Nanobody replacements against tetracycline repressor protein class H

The target was tetracycline repressor protein class H from Actinomycetaceae.

Target sequence: MNTVLTGRRAGLSRELIVKQAVQLSAISGVEGWSVRDIARELGVVPSVIYHYFPNKEAICDAVVDRVCVGIEVPDPDLEWKAWFRAMAHNLRPALLAYPGITDRFARGKFNEQFLPMIDGAWVKLQELSLHYPERFETN

Starting nanobody, numbered sequentially along the chain: QVQLVESGGGLVRTGGSLRLSCAASGSISSNMLFKWYRQAPGLQREWIATIAFRGFVAYASSVEGRFTGSRENEETVYLYLNNLEPEDTAVYYCEVVDYIEKESYWGQGTQVTVSS

This is the structural model for those sequences.
């Protein structure tokens, strides 16, 4: 009979759960695993995971936060095309390594840590609007 | 290492307006965000707005349209409180969060009181 781990065991933590979810995300994408998959890899039942996270979405948010930490926002003095190219370059390693991040961004799922990136993009769009007002005002 | 001072609170009648300010001492980087919160007596602290380094502002739905955040410079942000109601009575707090160094700094708050 296999012993099922319950509750808080030595070594189990929010950090360990997120680390395991990061590993699964590299294989199956950020949303491509289940809480059961994490529990199986850690040798616990799914209810133990829910003591640390209210749902799968919270774990997905934590995965994205962890794998995107430290991504730099480009020099604000860059021309808008160069700025967006540099931003895409800075994001690219995470987007390639962890399928599903782009899909989450497209659905508007941004954690607060991404506000600096949004802030930089907002400035560049304002600069573009000033140079090509007909393009933004009529569209 | 950042120290924050909020100011601009006071007593105002229903329908009135106030401008709060938050001034930082120390070095503020582009990865730091200014955040406004409020806490009414006996309630949990409520997030109100986040002001990014270059002026992008995100608002809580409860205050959108009535409150406006803005940035004067790298060290100072404002929160314009308009059409105030008694339910807006609270201590208003400023936080600066550094998402790179994972550090958070808080001011001591400024009281806003809205009379009927």
């Amino acid at each position: 009979m296999n012993t099922v781990l319950t509750g808080r065991r030595a070594g189990l933590s929010r950090e360990l759960i997120v680390k395991q979810a990061v590993q699964l995300s590299a294989i199956s994408g950020v949303e491509g695993w289940s809480v059961r998959d994490i529990a199986r890899e850690l040798g616990v039942v799914p209810s133990v995971i829910y003591h640390y996270f209210p749902n799968k979405e919270a774990i997905c948010d934590a995965v994205v936060d962890r794998v995107c930490v430290g991504i730099e926002v480009p020099d604000p003095d860059l021309e808008w095309k160069a700025w967006f190219r540099a931003m895409a370059h800075n994001l690219r390693p995470a987007l390639l390594a962890y399928p599903g991040i782009t899909d989450r961004f497209a659905r508007g799922k941004f954690n607060e840590q991404f506000l600096p990136m949004i802030d930089g993009a907002w400035v560049k769009l304002q600069e573009l609007s000033l140079h090509y007002p007909e393009r933004f005002e009529t569209n | 290492q950042v120290q924050l001072v909020e100011s601009g609170g006071g007593l105002v009648r229903t329908g009135g307006s106030l401008r709060l300010s938050c001034a930082a001492s120390g070095s503020i980087s582009s990865n730091m965000l200014f955040k406004w919160y409020r806490q009414a007596p006996g309630l949990q602290r409520e997030w109100i707005a986040t002001i990014a380094f270059r002026g992008f502002v995100a608002y809580a739905s409860s205050v959108e349209g009535r409150f406006t955040g803005s940035r004067e410079n790298e060290e100072t942000v404002y929160l314009y409180l308009n059409n105030l109601e008694p339910e807006d009575t609270a201590v208003y707090y400023c936080e600066v969060v550094d998402y790179i160094e994972k550090e958070s700094y808080w001011g001591q708050g400024t009281q806003v009181t809205v009379s009927s």

Every structure and effect described here was predicted, and none rests on a binding measurement.

Step 1. With K35Y and I100L together, the nanobody was predicted to bind more weakly than the starting design, which remained the incumbent. Its K35, in CDR1, had formed a salt bridge with target E112, while I100, in CDR3, had only grazed target G70. The variant could not be placed reliably. Losing the charge pair was a plausible cause, though neither replacement was isolated.

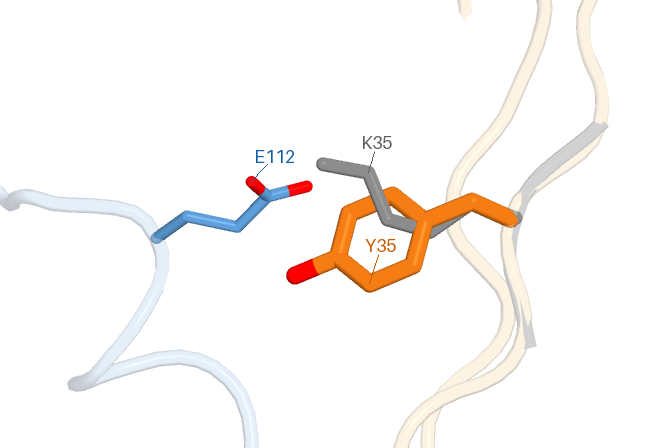
K35Y beside target E112, with the variant laid onto the earlier pose, the old side chain gray, the new one orange and target residues blue. These views use one predicted model apiece and draw its polar contacts as dashes; some don't hold up in repeat predictions, and the text doesn't count them.

Step 2. Pairing K35S with Y99W decreased predicted affinity. Serine could not keep the salt bridge, and tryptophan lacked the hydroxyl of CDR3 residue Y99, which had hydrogen-bonded to target E112 and rested against E112 and Q113. With no dependable pose, the two effects could not be separated.

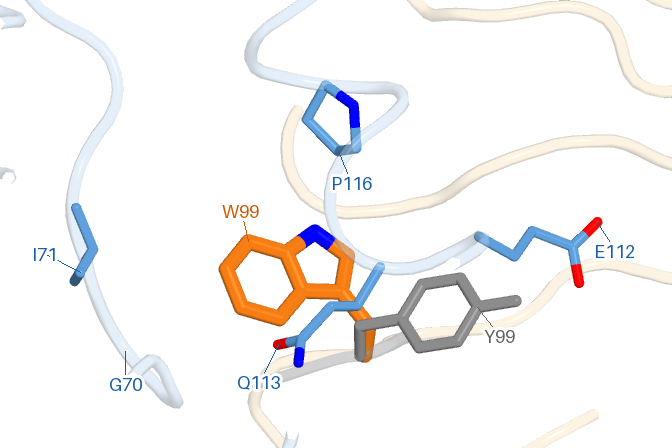
Y99W laid onto the earlier pose, with target G70, I71, E112, Q113 and P116.

Step 3. L33I left predicted affinity about the same and was not kept. In CDR1, leucine had touched target L115 and P116, whereas isoleucine reached only L115. Nanobody K35 also lost its packing against target E112, and T50 against L115. Retaining a hydrophobic side chain here apparently sufficed.

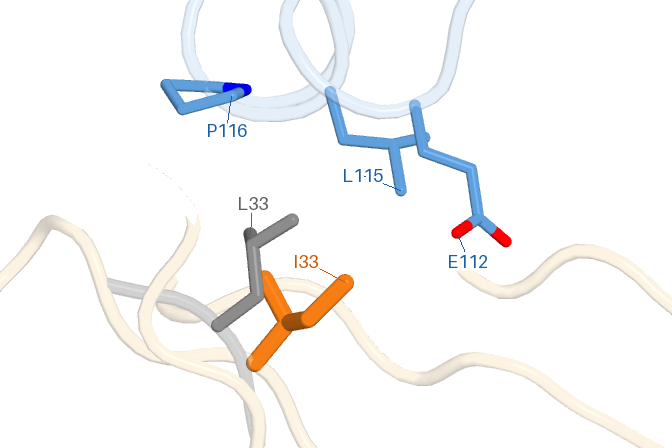
L33I with target E112, L115 and P116.

Step 4. The K35Q variant was predicted to bind more weakly, and its position on the target was uncertain. Glutamine can donate hydrogen bonds but has no charge to pair with target E112. This single replacement suggested that the lysine's charge mattered.

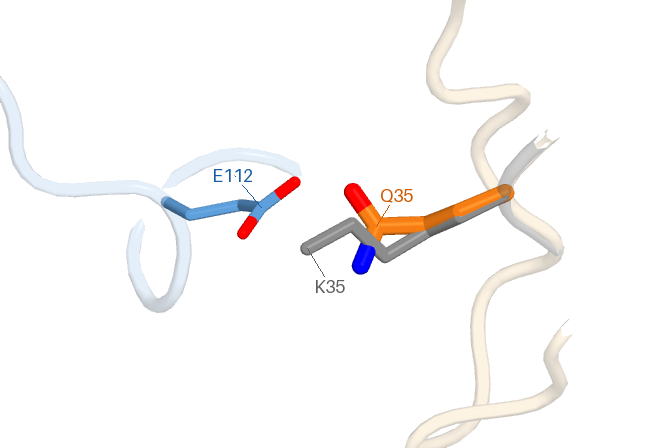
K35Q laid onto the earlier pose, beside target E112.

Step 5. Predicted affinity decreased with L33E. No clear binding mode emerged, but a carboxylate would probably be poorly accommodated where leucine had met the nonpolar target residues L115 and P116, especially with the acidic E112 nearby.

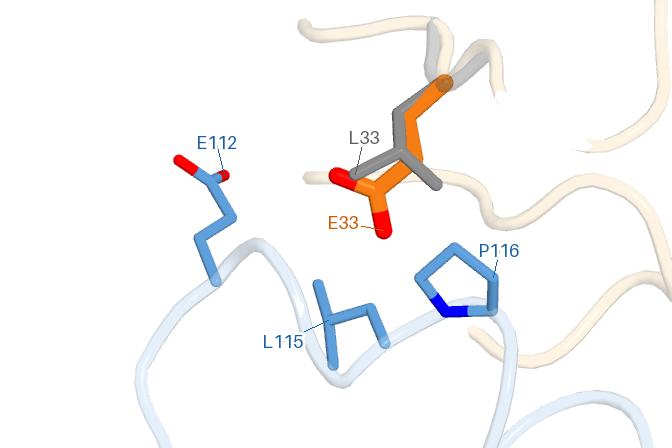
L33E laid onto the earlier pose, with target E112, L115 and P116.

Step 6. K35N also decreased predicted affinity. Asparagine is neutral and shorter than lysine, and the variant found no convincing pose. All four replacements of K35 had removed the positive partner of target E112, which offered a common explanation for their outcomes.

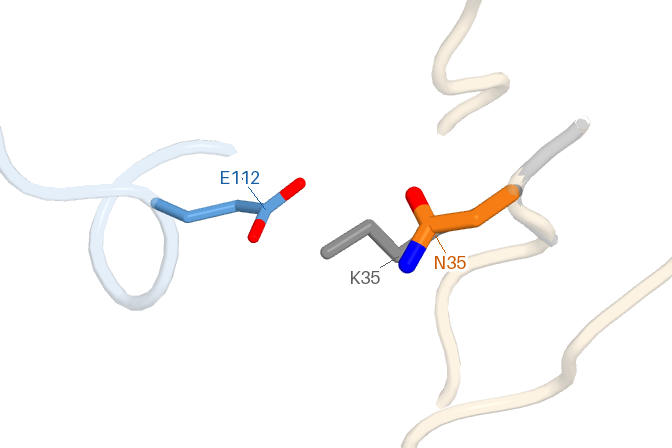
K35N laid onto the earlier pose, beside target E112.

Step 7. The Y99F variant was predicted to bind about as tightly as the incumbent, which stayed in place. The pose shifted and the hydrogen bond to target E112 disappeared, but the ring still lay against E112 and Q113. The hydroxyl therefore seemed dispensable in this design.

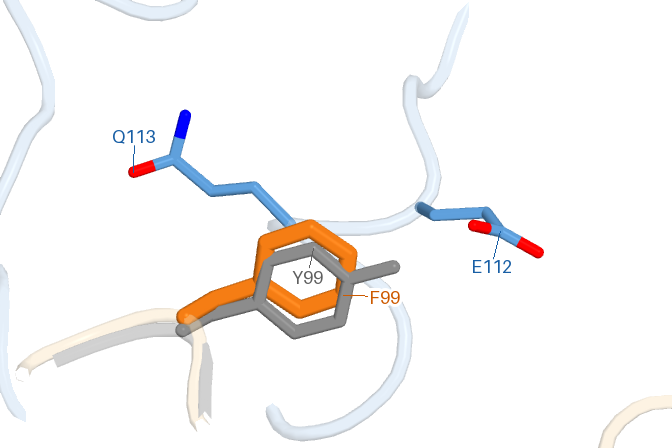
Y99F with target E112 and Q113.

Step 8. With L33R, the nanobody was predicted to bind more weakly. The leucine contacts with target L115 and P116 gave way to an unresolved pose. Charges of both signs had now fared poorly where isoleucine was tolerated, pointing to a preference for a nonpolar side chain.

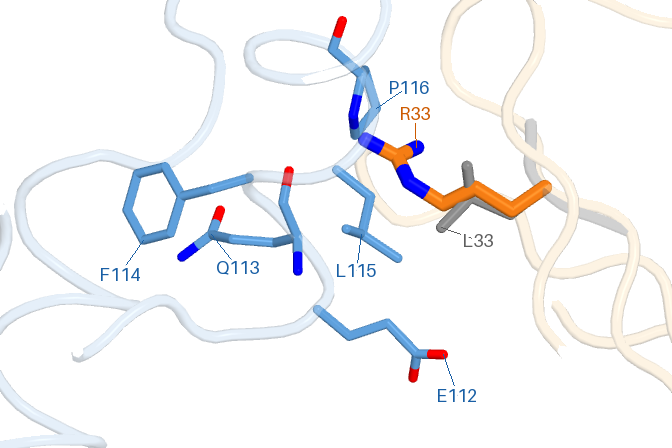
L33R laid onto the earlier pose, with target residues E112 through P116.

Step 9. T50R decreased predicted affinity. This CDR2 threonine had hydrogen-bonded to target E112 and touched L115. Arginine could in principle pair with the glutamate, yet the variant had no trustworthy pose, perhaps because the long side chain crowded a site that suited threonine.

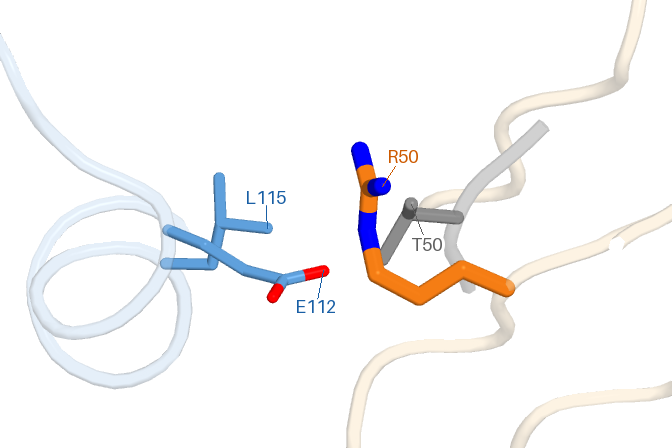
T50R with target E112 and L115.

Step 10. The combination of R54S and F56I, both in CDR2, was predicted to bind much more tightly and became the incumbent. R54 had lain against target D119 and V123, with a backbone hydrogen bond to D119. S54 kept that bond, added another to D119 and touched W122. F56 had contacted target L115, I118, D119 and W122 and made its own backbone bond to D119, while I56 met only L115.

The pose shifted as well. Nanobody W47 and T50 gained packing against target E112, and A52 against L115. Meanwhile, L33 lost contact with L115, K35 lost its packing against E112, and G55 lost its backbone bond to D119. The smaller side chains may have let the loop seat better, but neither replacement could be credited alone.

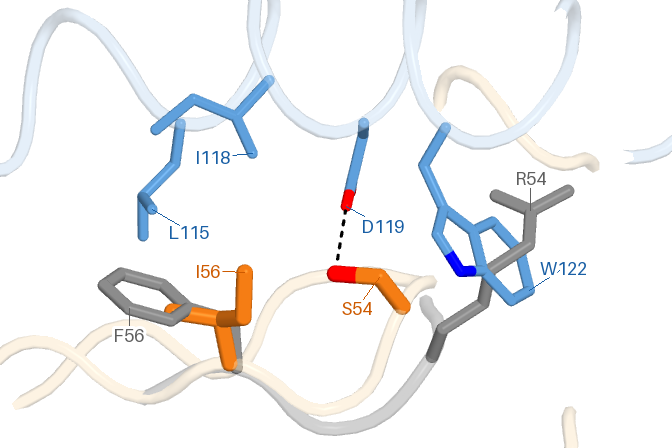
F56I and R54S with target L115, I118, D119 and W122, the old binder laid onto the new pose.

Step 11. I100L made no appreciable difference to predicted affinity and was not adopted. In the new pose, I100 sat against P76 in a target loop, and leucine reached both D75 and P76. That gain may have been offset in CDR2, where F53 lost a backbone hydrogen bond to target D119 and S54 lost contact with W122.

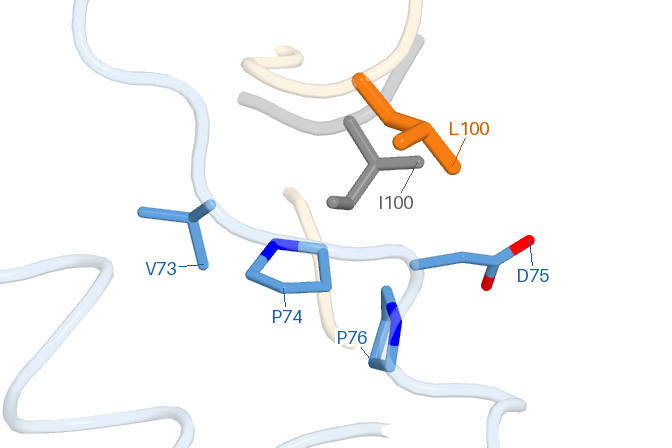
I100L with target V73, P74, D75 and P76.

Step 12. Predicted affinity decreased sharply with N31V and A52I. N31, in CDR1, had just brushed target P76, and A52, in CDR2, had nestled against target L115. The variant could not be positioned with confidence. Isoleucine may have been too bulky for the alanine's site, although valine could also have contributed.

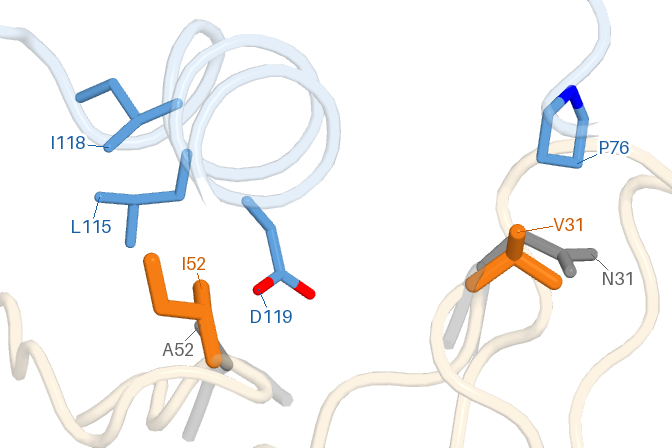
A52I and N31V with target P76, L115, I118 and D119.

Step 13. The variant carrying A52M and S54K was predicted to bind far more weakly. It enlarged both the alanine beside target L115 and the serine that bonded to target D119, and no reliable pose remained. Lysine's potential attraction to D119 did not rescue it. Crowding along the target helix was a reasonable inference, though position 52 was never changed alone.

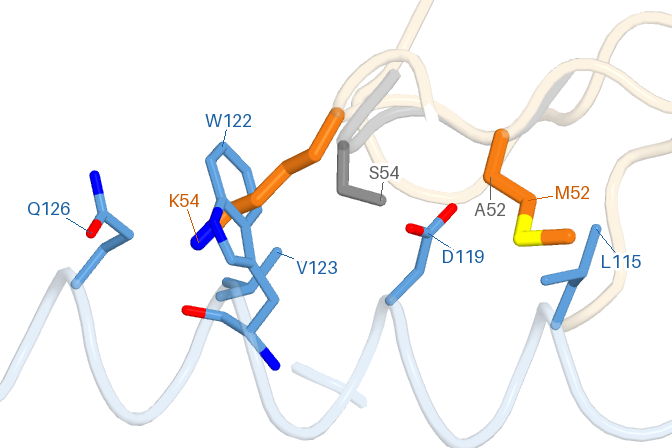
S54K and A52M laid onto the earlier pose, with target L115, D119, W122, V123 and Q126.

Step 14. Y99R caused a large decrease in predicted affinity. In the incumbent, Y99 lay against target V73 and P116 and hydrogen-bonded to the P116 backbone. Arginine retained only the packing against P116. A flexible, charged side chain probably suited this nonpolar patch less well than an aromatic ring.

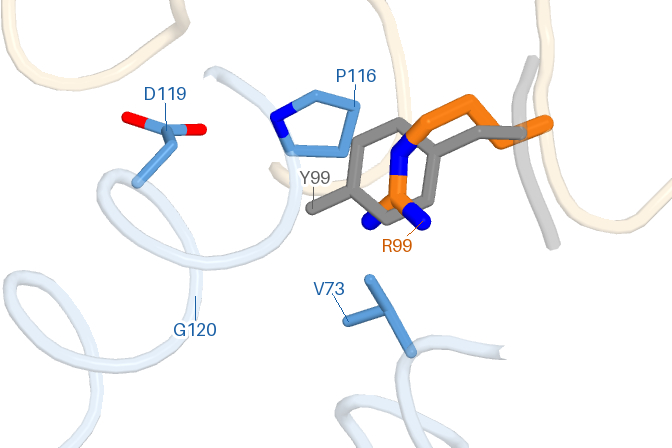
Y99R with target V73, P116, D119 and G120.

Step 15. With F53Y and I100G, the nanobody was predicted to bind more weakly. Y53 preserved the backbone bond to target D119 and the contact with W122, and added packing against D119. G100 made no persistent contact where isoleucine had met target P76, and nanobody Y99 lost target V73. The losses in CDR3 suggested glycine as the likelier cause, without isolating it.

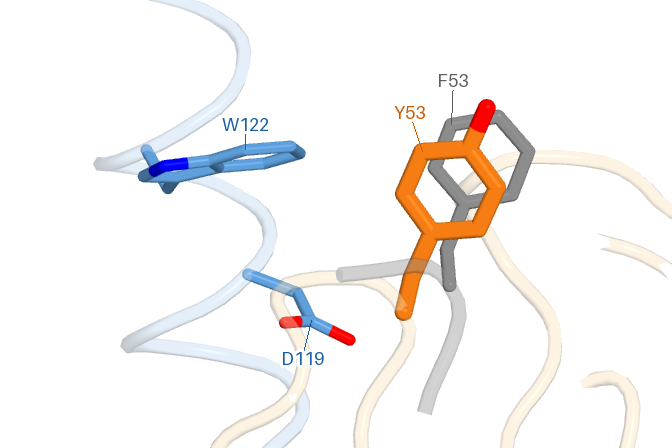
F53Y with target D119 and W122.

Step 16. N31S increased predicted affinity and became the incumbent. Serine settled against target P76, which asparagine had scarcely reached. Nanobody S30 also gained contact with P76, and I100 with target D75, while S54 lost its contact with W122. The shorter side chain may have allowed CDR1 to approach the target loop more closely.

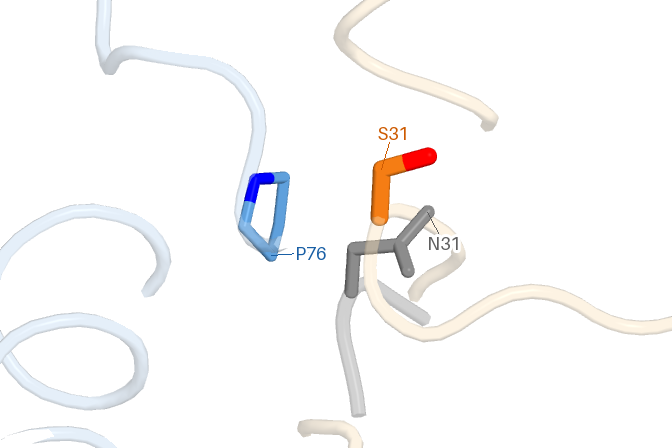
N31S beside target P76.

The best design overall carried N31S, R54S and F56I. It had a confidently modelled interface and was predicted to bind much more tightly than the starting nanobody.

Final sequence: QVQLVESGGGLVRTGGSLRLSCAASGSISSSMLFKWYRQAPGLQREWIATIAFSGIVAYASSVEGRFTGSRENEETVYLYLNNLEPEDTAVYYCEVVDYIEKESYWGQGTQVTVSS

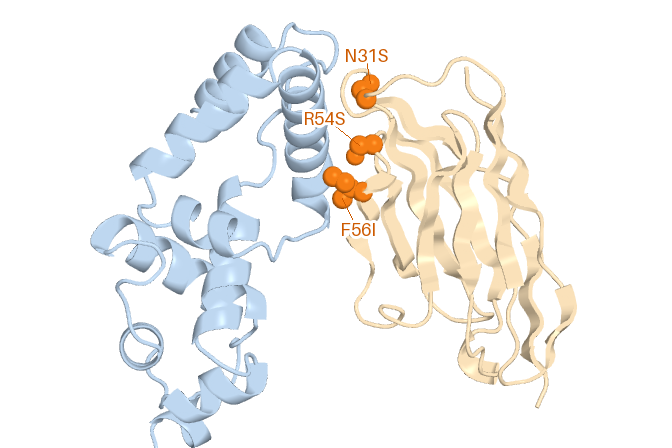
The whole final complex, with the target pale blue, the binder pale orange and side chains that differ from the start as orange spheres.

The predictions favored a binder that engaged both the target's helical face from E112 to W122 and its loop from E72 to P76. Target E112 called for a positive partner at nanobody K35 and a compact hydrogen-bonding residue at T50, with framework W47 and CDR2 A58 alongside. Along the helix, the favored CDR2 had a small A52 against L115 and D119, S54 hydrogen-bonding to D119, and an aliphatic I56 against L115 and W122.

Toward the target loop, the predictions favored small serines at nanobody positions 30 and 31 against P76, an aromatic Y99 across V73 and P116, and isoleucine or leucine at 100 against D75 and P76. Nanobody K102 added a salt bridge to target E72, although it was never varied.

The predictions argued against neutralizing K35, placing arginine at 50 or 99, and, in the starting pose, putting either charge at 33. Larger residues at 52, lysine at 54, valine at 31 and glycine at 100 were also disfavored, with less certainty because each was tried only alongside another replacement.